Researcher: The target is ORF079, or possibly one domain of it: MPEDFKEFSVKVWRTNSNMTQQDVADKLGVTKQSVIRWEKDSTELKGLQLYALAKLFNTEVDYIKAKKI

The starting binder is a nanobody of 113 residues: DVQLVESGGGLVQPGGSLRLSCAASESISRINPMAWYRQGPGEQRELVAVIYKGDLTSYADSVKGRFTISRDNAKNMVYLLMSNLRPEDTAVYYCNRGRSSPWGQGTQVTVSS

Where does it sit?

Modeller: On a patch formed by the target's helix residues Val12, Trp13, Asn16 and Phe57, and by loops bearing Phe5, Lys6, Phe8, Asn58, Thr59, Glu60 and Tyr63. The nanobody meets it mainly through CDR2. All structures and binding outcomes here are computed, not measured. Numbering runs sequentially along each chain, without an antibody scheme, and swaps always refer to the binder.

Researcher: What does L56F, in CDR2, do?

Modeller: Computed binding goes down. Leu56 nestles against the target's Phe8, Val12, Trp13 and Asn16, whereas the phenylalanine variant has no reliable placement. A rigid ring may fit this largely hydrophobic spot less well.

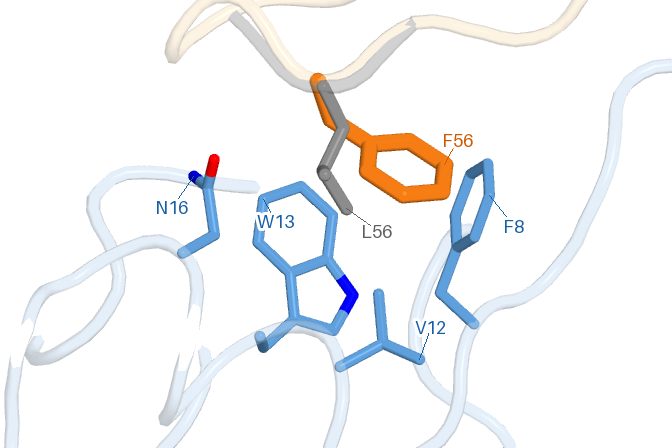
L56F overlaid on the earlier pose near target Phe8, Val12, Trp13 and Asn16, with the old side chain gray, the new one orange and target residues blue. Only one of the repeated predictions is pictured each time, with dashes for its possible hydrogen bonds; the description keeps to bonds found in a majority of the models.

Researcher: And Y52V, in the same loop?

Modeller: Predicted binding is about level, so Tyr52 stays. The tyrosine lies against the target's Phe5, Lys6, Phe8 and Tyr63 and hydrogen bonds to the Lys6 backbone. Valine meets Phe8 and Trp13 in a different pose, which may compensate for the lost ring.

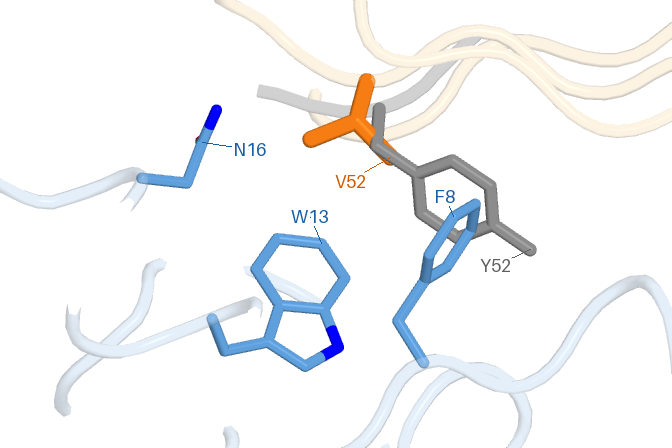
Y52V near target Phe8, Trp13 and Asn16, with the old binder overlaid on the new pose.

Researcher: How about K53V+S58R, both in CDR2?

Modeller: That is a poorer predicted binder. Lys53 had a salt bridge to the target's Glu60 and a backbone hydrogen bond to Thr59, while Ser58 touched Lys6. The new pose is uncertain. Arginine might repel Lys6, but either swap could be responsible.

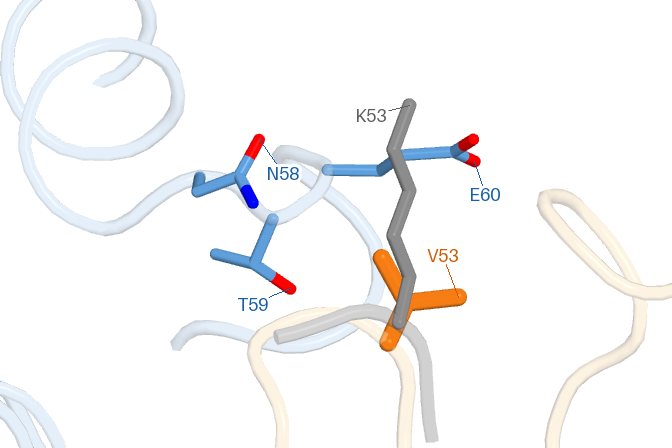
K53V near target Asn58, Thr59 and Glu60.

Researcher: What about K53G alone?

Modeller: Computed binding goes up, making this the best design so far. The salt bridge disappears, and glycine only grazes the target's Trp13 and Asn16. But the pose shifts: binder Ser29 and Asn32 gain hydrogen bonds with target Asn58, and Tyr52 reaches Trp13. Removing the side chain seems to allow a better seating.

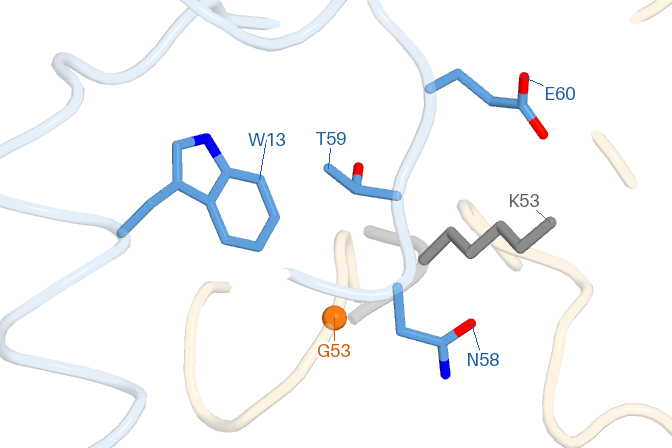
K53G near target Trp13, Asn58, Thr59 and Glu60.

Researcher: With Gly53 in place, how does D55R+L56Y in CDR2 fare?

Modeller: It scores far below the best design so far, with no dependable pose. Asp55 had a backbone hydrogen bond to the target's Asn16. Another ring replacing Leu56 is a plausible culprit, though the charge reversal could contribute.

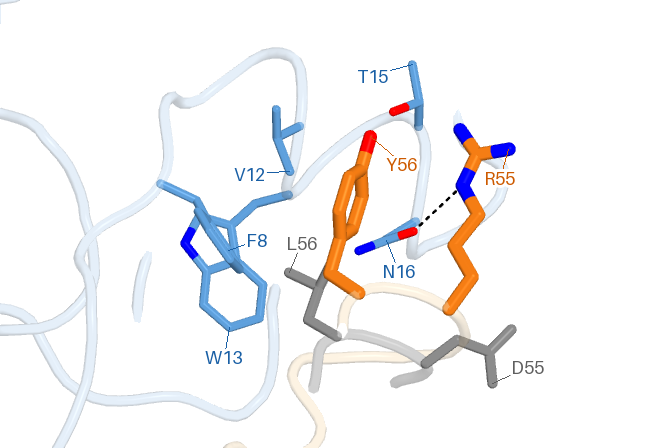
D55R+L56Y near target Phe8, Val12, Trp13, Thr15 and Asn16.

Researcher: And P33W+R99N, in CDR1 and CDR3?

Modeller: The pair is predicted to destabilize the complex greatly. Pro33 rests against the target's Phe5 and Tyr63, while Arg99 only skims Glu60. Tryptophan may be too big for proline's place, but the variant's position is too uncertain to tell.

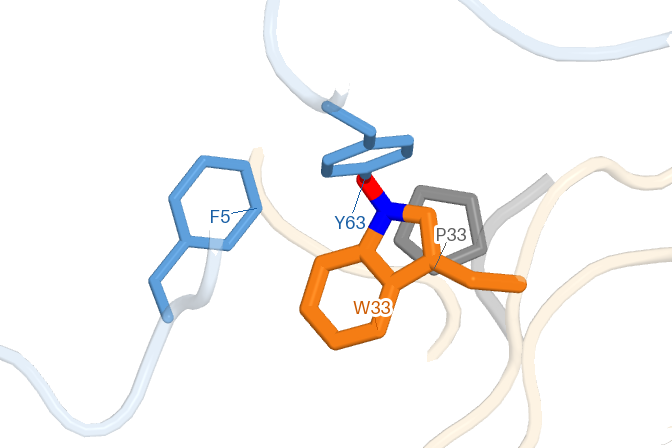
P33W near target Phe5 and Tyr63.

Researcher: What happens with L56E+S58K in CDR2?

Modeller: Computed binding goes down sharply, and no convincing pose emerges. Glutamate would bring a charge to leucine's hydrophobic patch, and lysine would put a positive charge beside the target's Lys6. Either could be costly.

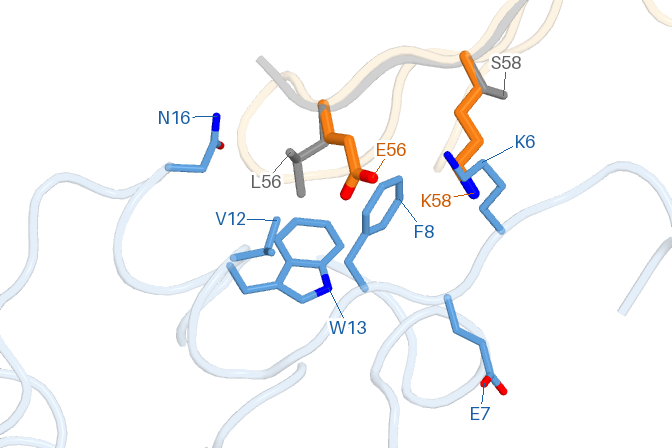
L56E+S58K overlaid on the earlier pose near target Lys6, Phe8, Val12, Trp13 and Asn16.

Researcher: And D55Y+S58D?

Modeller: Predicted binding hardly moves, so neither is kept. Tyr55 preserves the backbone hydrogen bond to the target's Asn16, which needs no particular side chain, and Asp58 adds a salt bridge to Lys6. CDR1 trades contacts around target Asn58, while Tyr52 loses Tyr63 and Leu56 loses Trp13. Gains and losses may cancel.

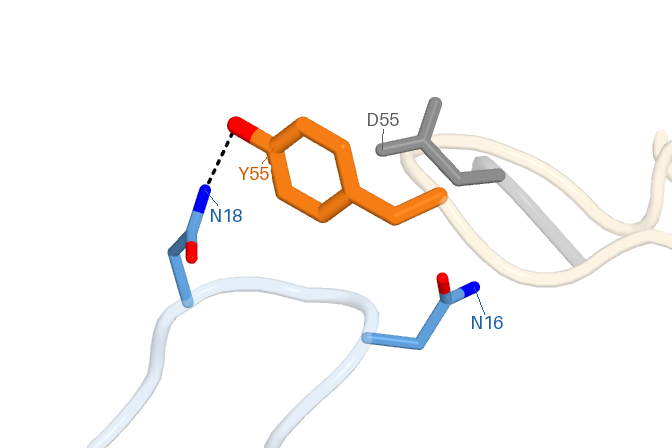
D55Y near target Asn16 and Asn18.

Researcher: What about D55G+S58F at those same positions?

Modeller: It is a much poorer predicted binder, without a trustworthy pose. Glycine could loosen the loop that bonds to the target's Asn16, or phenylalanine could crowd Lys6 where serine fitted.

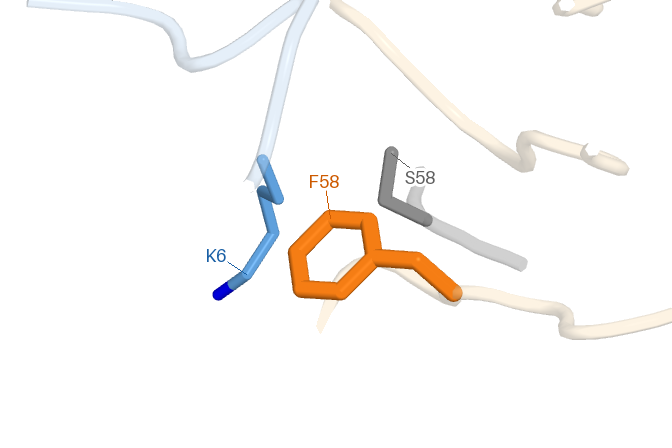
S58F near target Lys6.

Researcher: How does P33W+L56H do?

Modeller: Computed binding goes down steeply, leaving the placement unresolved. Both swaps alter snug hydrophobic contacts, proline's with the target's Phe5 and Tyr63 and leucine's around Phe8 and Trp13. The bulk of tryptophan or the polar ring of histidine could explain it.

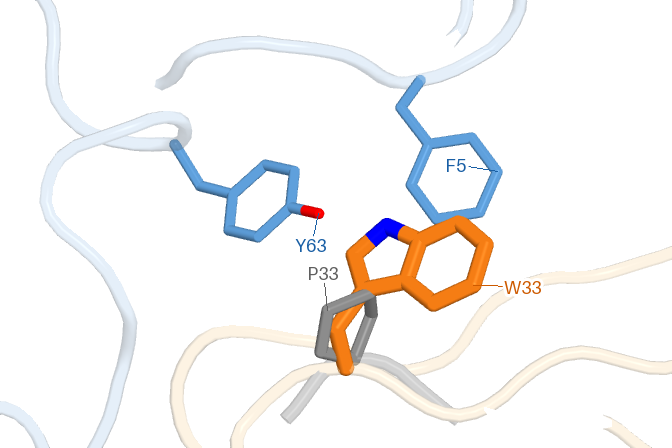
P33W overlaid on the earlier pose near target Phe5 and Tyr63.

Researcher: And P33R+Y52A+L56V, across CDR1 and CDR2?

Modeller: This scores far below the best design so far and has no clear pose. All three original residues lie against the target's aromatic rings. Arginine brings charge, while alanine and valine offer less surface, so too much packing is probably lost at once.

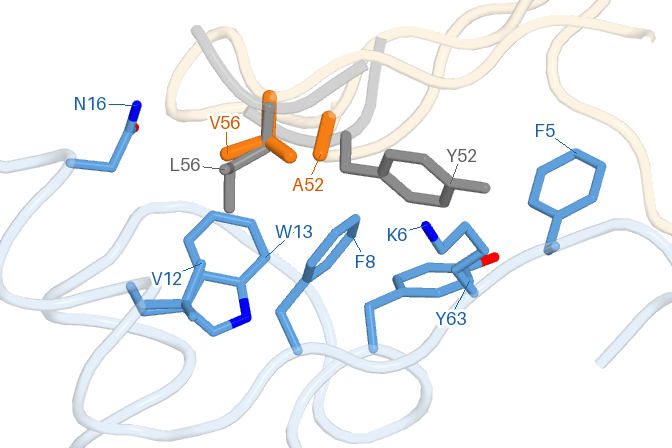
Y52A+L56V overlaid on the earlier pose near target Phe5, Lys6, Phe8, Trp13 and Tyr63.

Researcher: What does R30S+G53K+S58Y do in those two loops?

Modeller: It is predicted to destabilize the complex severely, with no settled placement. Arg30 only brushed the target's Asn58. Restoring Lys53 reverses an earlier gain, and Tyr58 may crowd Lys6, but their shares cannot be separated.

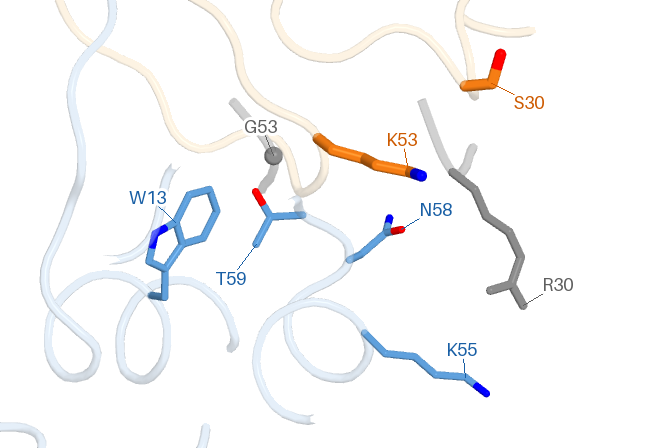
R30S+G53K near target Trp13, Lys55, Asn58 and Thr59.

Researcher: And D55N+S58V in CDR2?

Modeller: Computed binding goes up greatly, and this becomes the best design so far. Val58 packs against the target's Phe8, where serine touched Lys6. Asn55 drops a negative charge and has only slight contact with Asn16. Binder Ala35 now meets Phe5, and framework Tyr37 hydrogen bonds to Asp4, although Leu47 leaves Phe5 and the Ser29 and Asn32 bonds to Asn58 go. A compact hydrophobic group beside Phe8 is an appealing explanation, but the credit belongs to the pair.

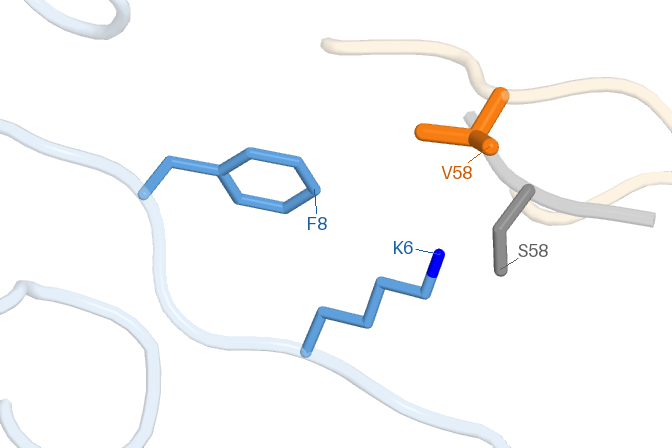
S58V near target Lys6 and Phe8.

Researcher: Building on that, what about I31Q+G53Y+N55S, in CDR1 and CDR2?

Modeller: The result is a far poorer predicted binder whose pose is unclear. Ile31 lay along the target's Asn58, Thr59 and Glu60, and Gly53 sat close to Trp13, Phe57 and Asn58. Tyrosine may not fit there, though glutamine or the serine near Asn16 could also matter.

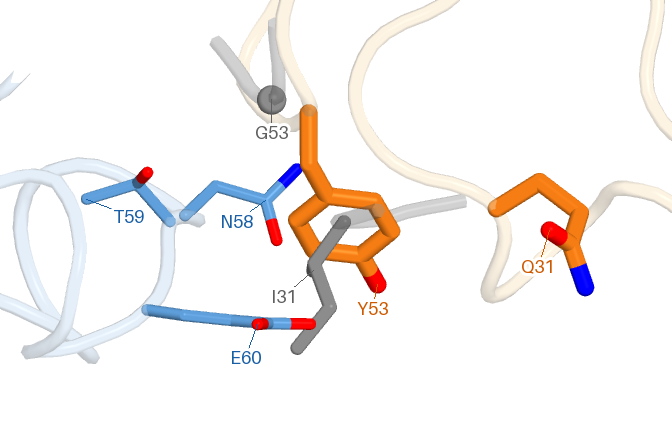
I31Q+G53Y near target Asn58, Thr59 and Glu60.

Researcher: And V50I+N55D+V58L, all in CDR2?

Modeller: Computed binding goes down a long way. Ile50 still meets the target's Phe5, Asp55 grazes Asn16 as asparagine did, and Tyr52 picks up Trp13. Leu58, however, touches Lys6 instead of Phe8. That switch or the restored charge may matter, but such modest contact changes don't readily explain so large a drop.

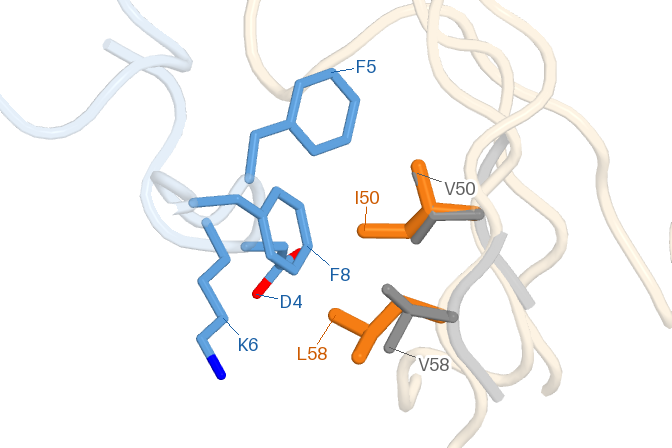
V50I+V58L near target Asp4, Phe5, Lys6 and Phe8.

Researcher: How does L56F behave in the current design?

Modeller: It scores far below the leucine version, again lacking a credible pose. Leu56 here contacts the target's Phe8, Trp13 and Asn16. With the same swap isolated in two backgrounds, shape appears to matter as well as hydrophobicity.

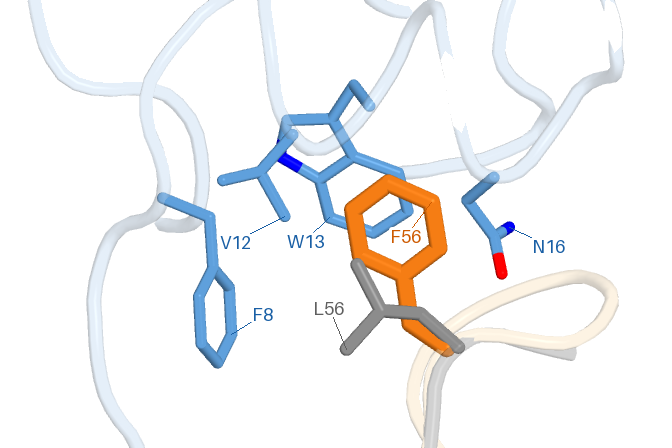
L56F overlaid on the earlier pose near target Phe8, Val12, Trp13 and Asn16.

Researcher: What about N32S+G98N+S101A, in CDR1 and CDR3?

Modeller: Together they are predicted to stabilize the complex, giving a new best design so far. Ser32 hydrogen bonds to the target's Glu60, which asparagine hardly reached. Asn98 packs against Pro2 and Phe5, which glycine only skimmed. Position 101 has no lasting contact either way. The first two look the likelier contributors, though none is isolated.

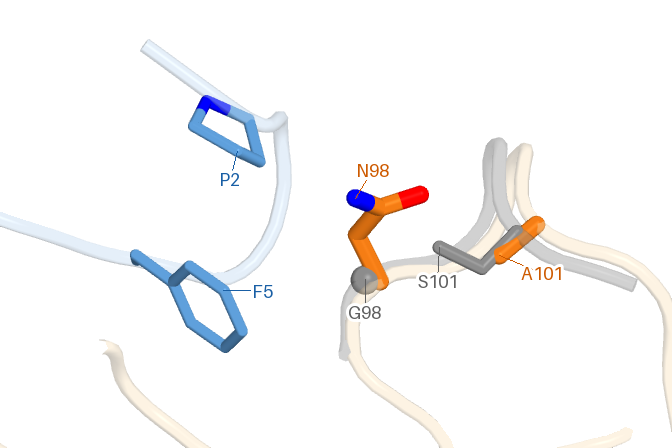
G98N+S101A near target Pro2 and Phe5.

Researcher: And R30S by itself, in CDR1?

Modeller: Computed binding goes down, so Arg30 stays. Neither residue keeps a steady hold on the target, so the contacts don't explain it.

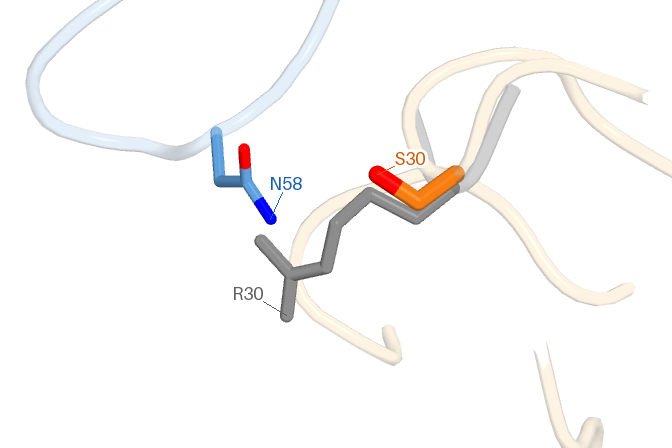
R30S near target Asn58.

Researcher: What does G53S+N55Y+L56T do in CDR2?

Modeller: It makes a much poorer predicted binder. The pose shifts, and Ser53 and Tyr55 lack the light contacts of their predecessors. Thr56 keeps the target's Trp13 and hydrogen bonds to Asn58, but loses Phe8 and Asn16. Binder Ile31 leaves Asn58, Thr59 and Glu60. New framework contacts, from Tyr37 to Phe5 and from Leu47 to Met1 and Phe5, apparently cannot compensate.

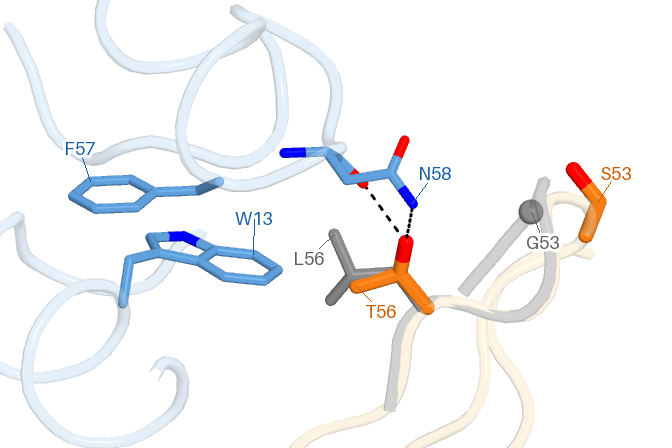
G53S+L56T near target Trp13, Phe57 and Asn58, with the old binder overlaid on the new pose.

Researcher: Which design comes out best overall?

Modeller: The one carrying N32S+K53G+D55N+S58V+G98N+S101A. It is a far better predicted binder than the start, and its interface is modelled with confidence.

Its sequence is: DVQLVESGGGLVQPGGSLRLSCAASESISRISPMAWYRQGPGEQRELVAVIYGGNLTVYADSVKGRFTISRDNAKNMVYLLMSNLRPEDTAVYYCNRNRSAPWGQGTQVTVSS

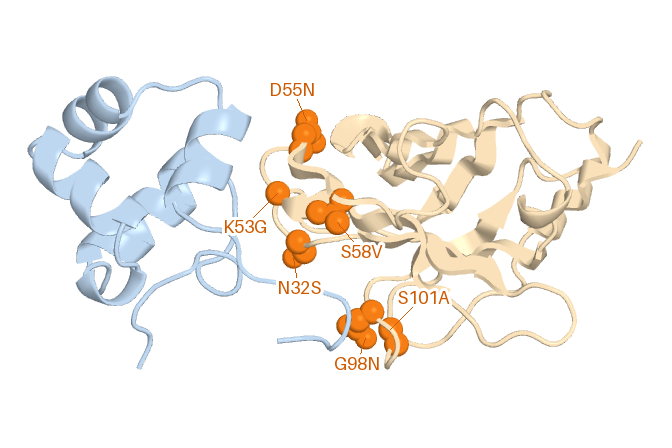
The final complex, with the target pale blue, the binder pale orange and side chains that differ from the start as orange spheres.

Researcher: So what does this target want from a binder?

Modeller: The predictions favor close, well-sized packing on its aromatic residues. Binder Pro33, Ala35, Val50, Tyr52 and Asn98 surround the target's Phe5, while Tyr52, Leu56 and Val58 cover Phe8, and Leu56 also reaches Trp13. Leucine is the clear preference at 56. Tyr52 makes broad contact, though valine scored similarly in another pose. Glycine is favored at 53, even at the cost of a salt bridge, and compact Val58 is favored in combination with neutral Asn55.

Around that core, the final model has the binder's Gly54 backbone bonding to the target's Asn16 and Asn58, and Ile31 lying along Asn58 to Glu60. Ser32 donates a hydrogen bond to Glu60, while Tyr37 and positively charged Arg99 engage Asp4. Arg30 is worth keeping despite its lack of steady contact.

The predictions argue most directly against phenylalanine at 56 and lysine at 53. With less certainty, since those swaps came in groups, they also disfavor bulky residues at 33 and 53, smaller or polar ones at 56, and large or positively charged ones at 58.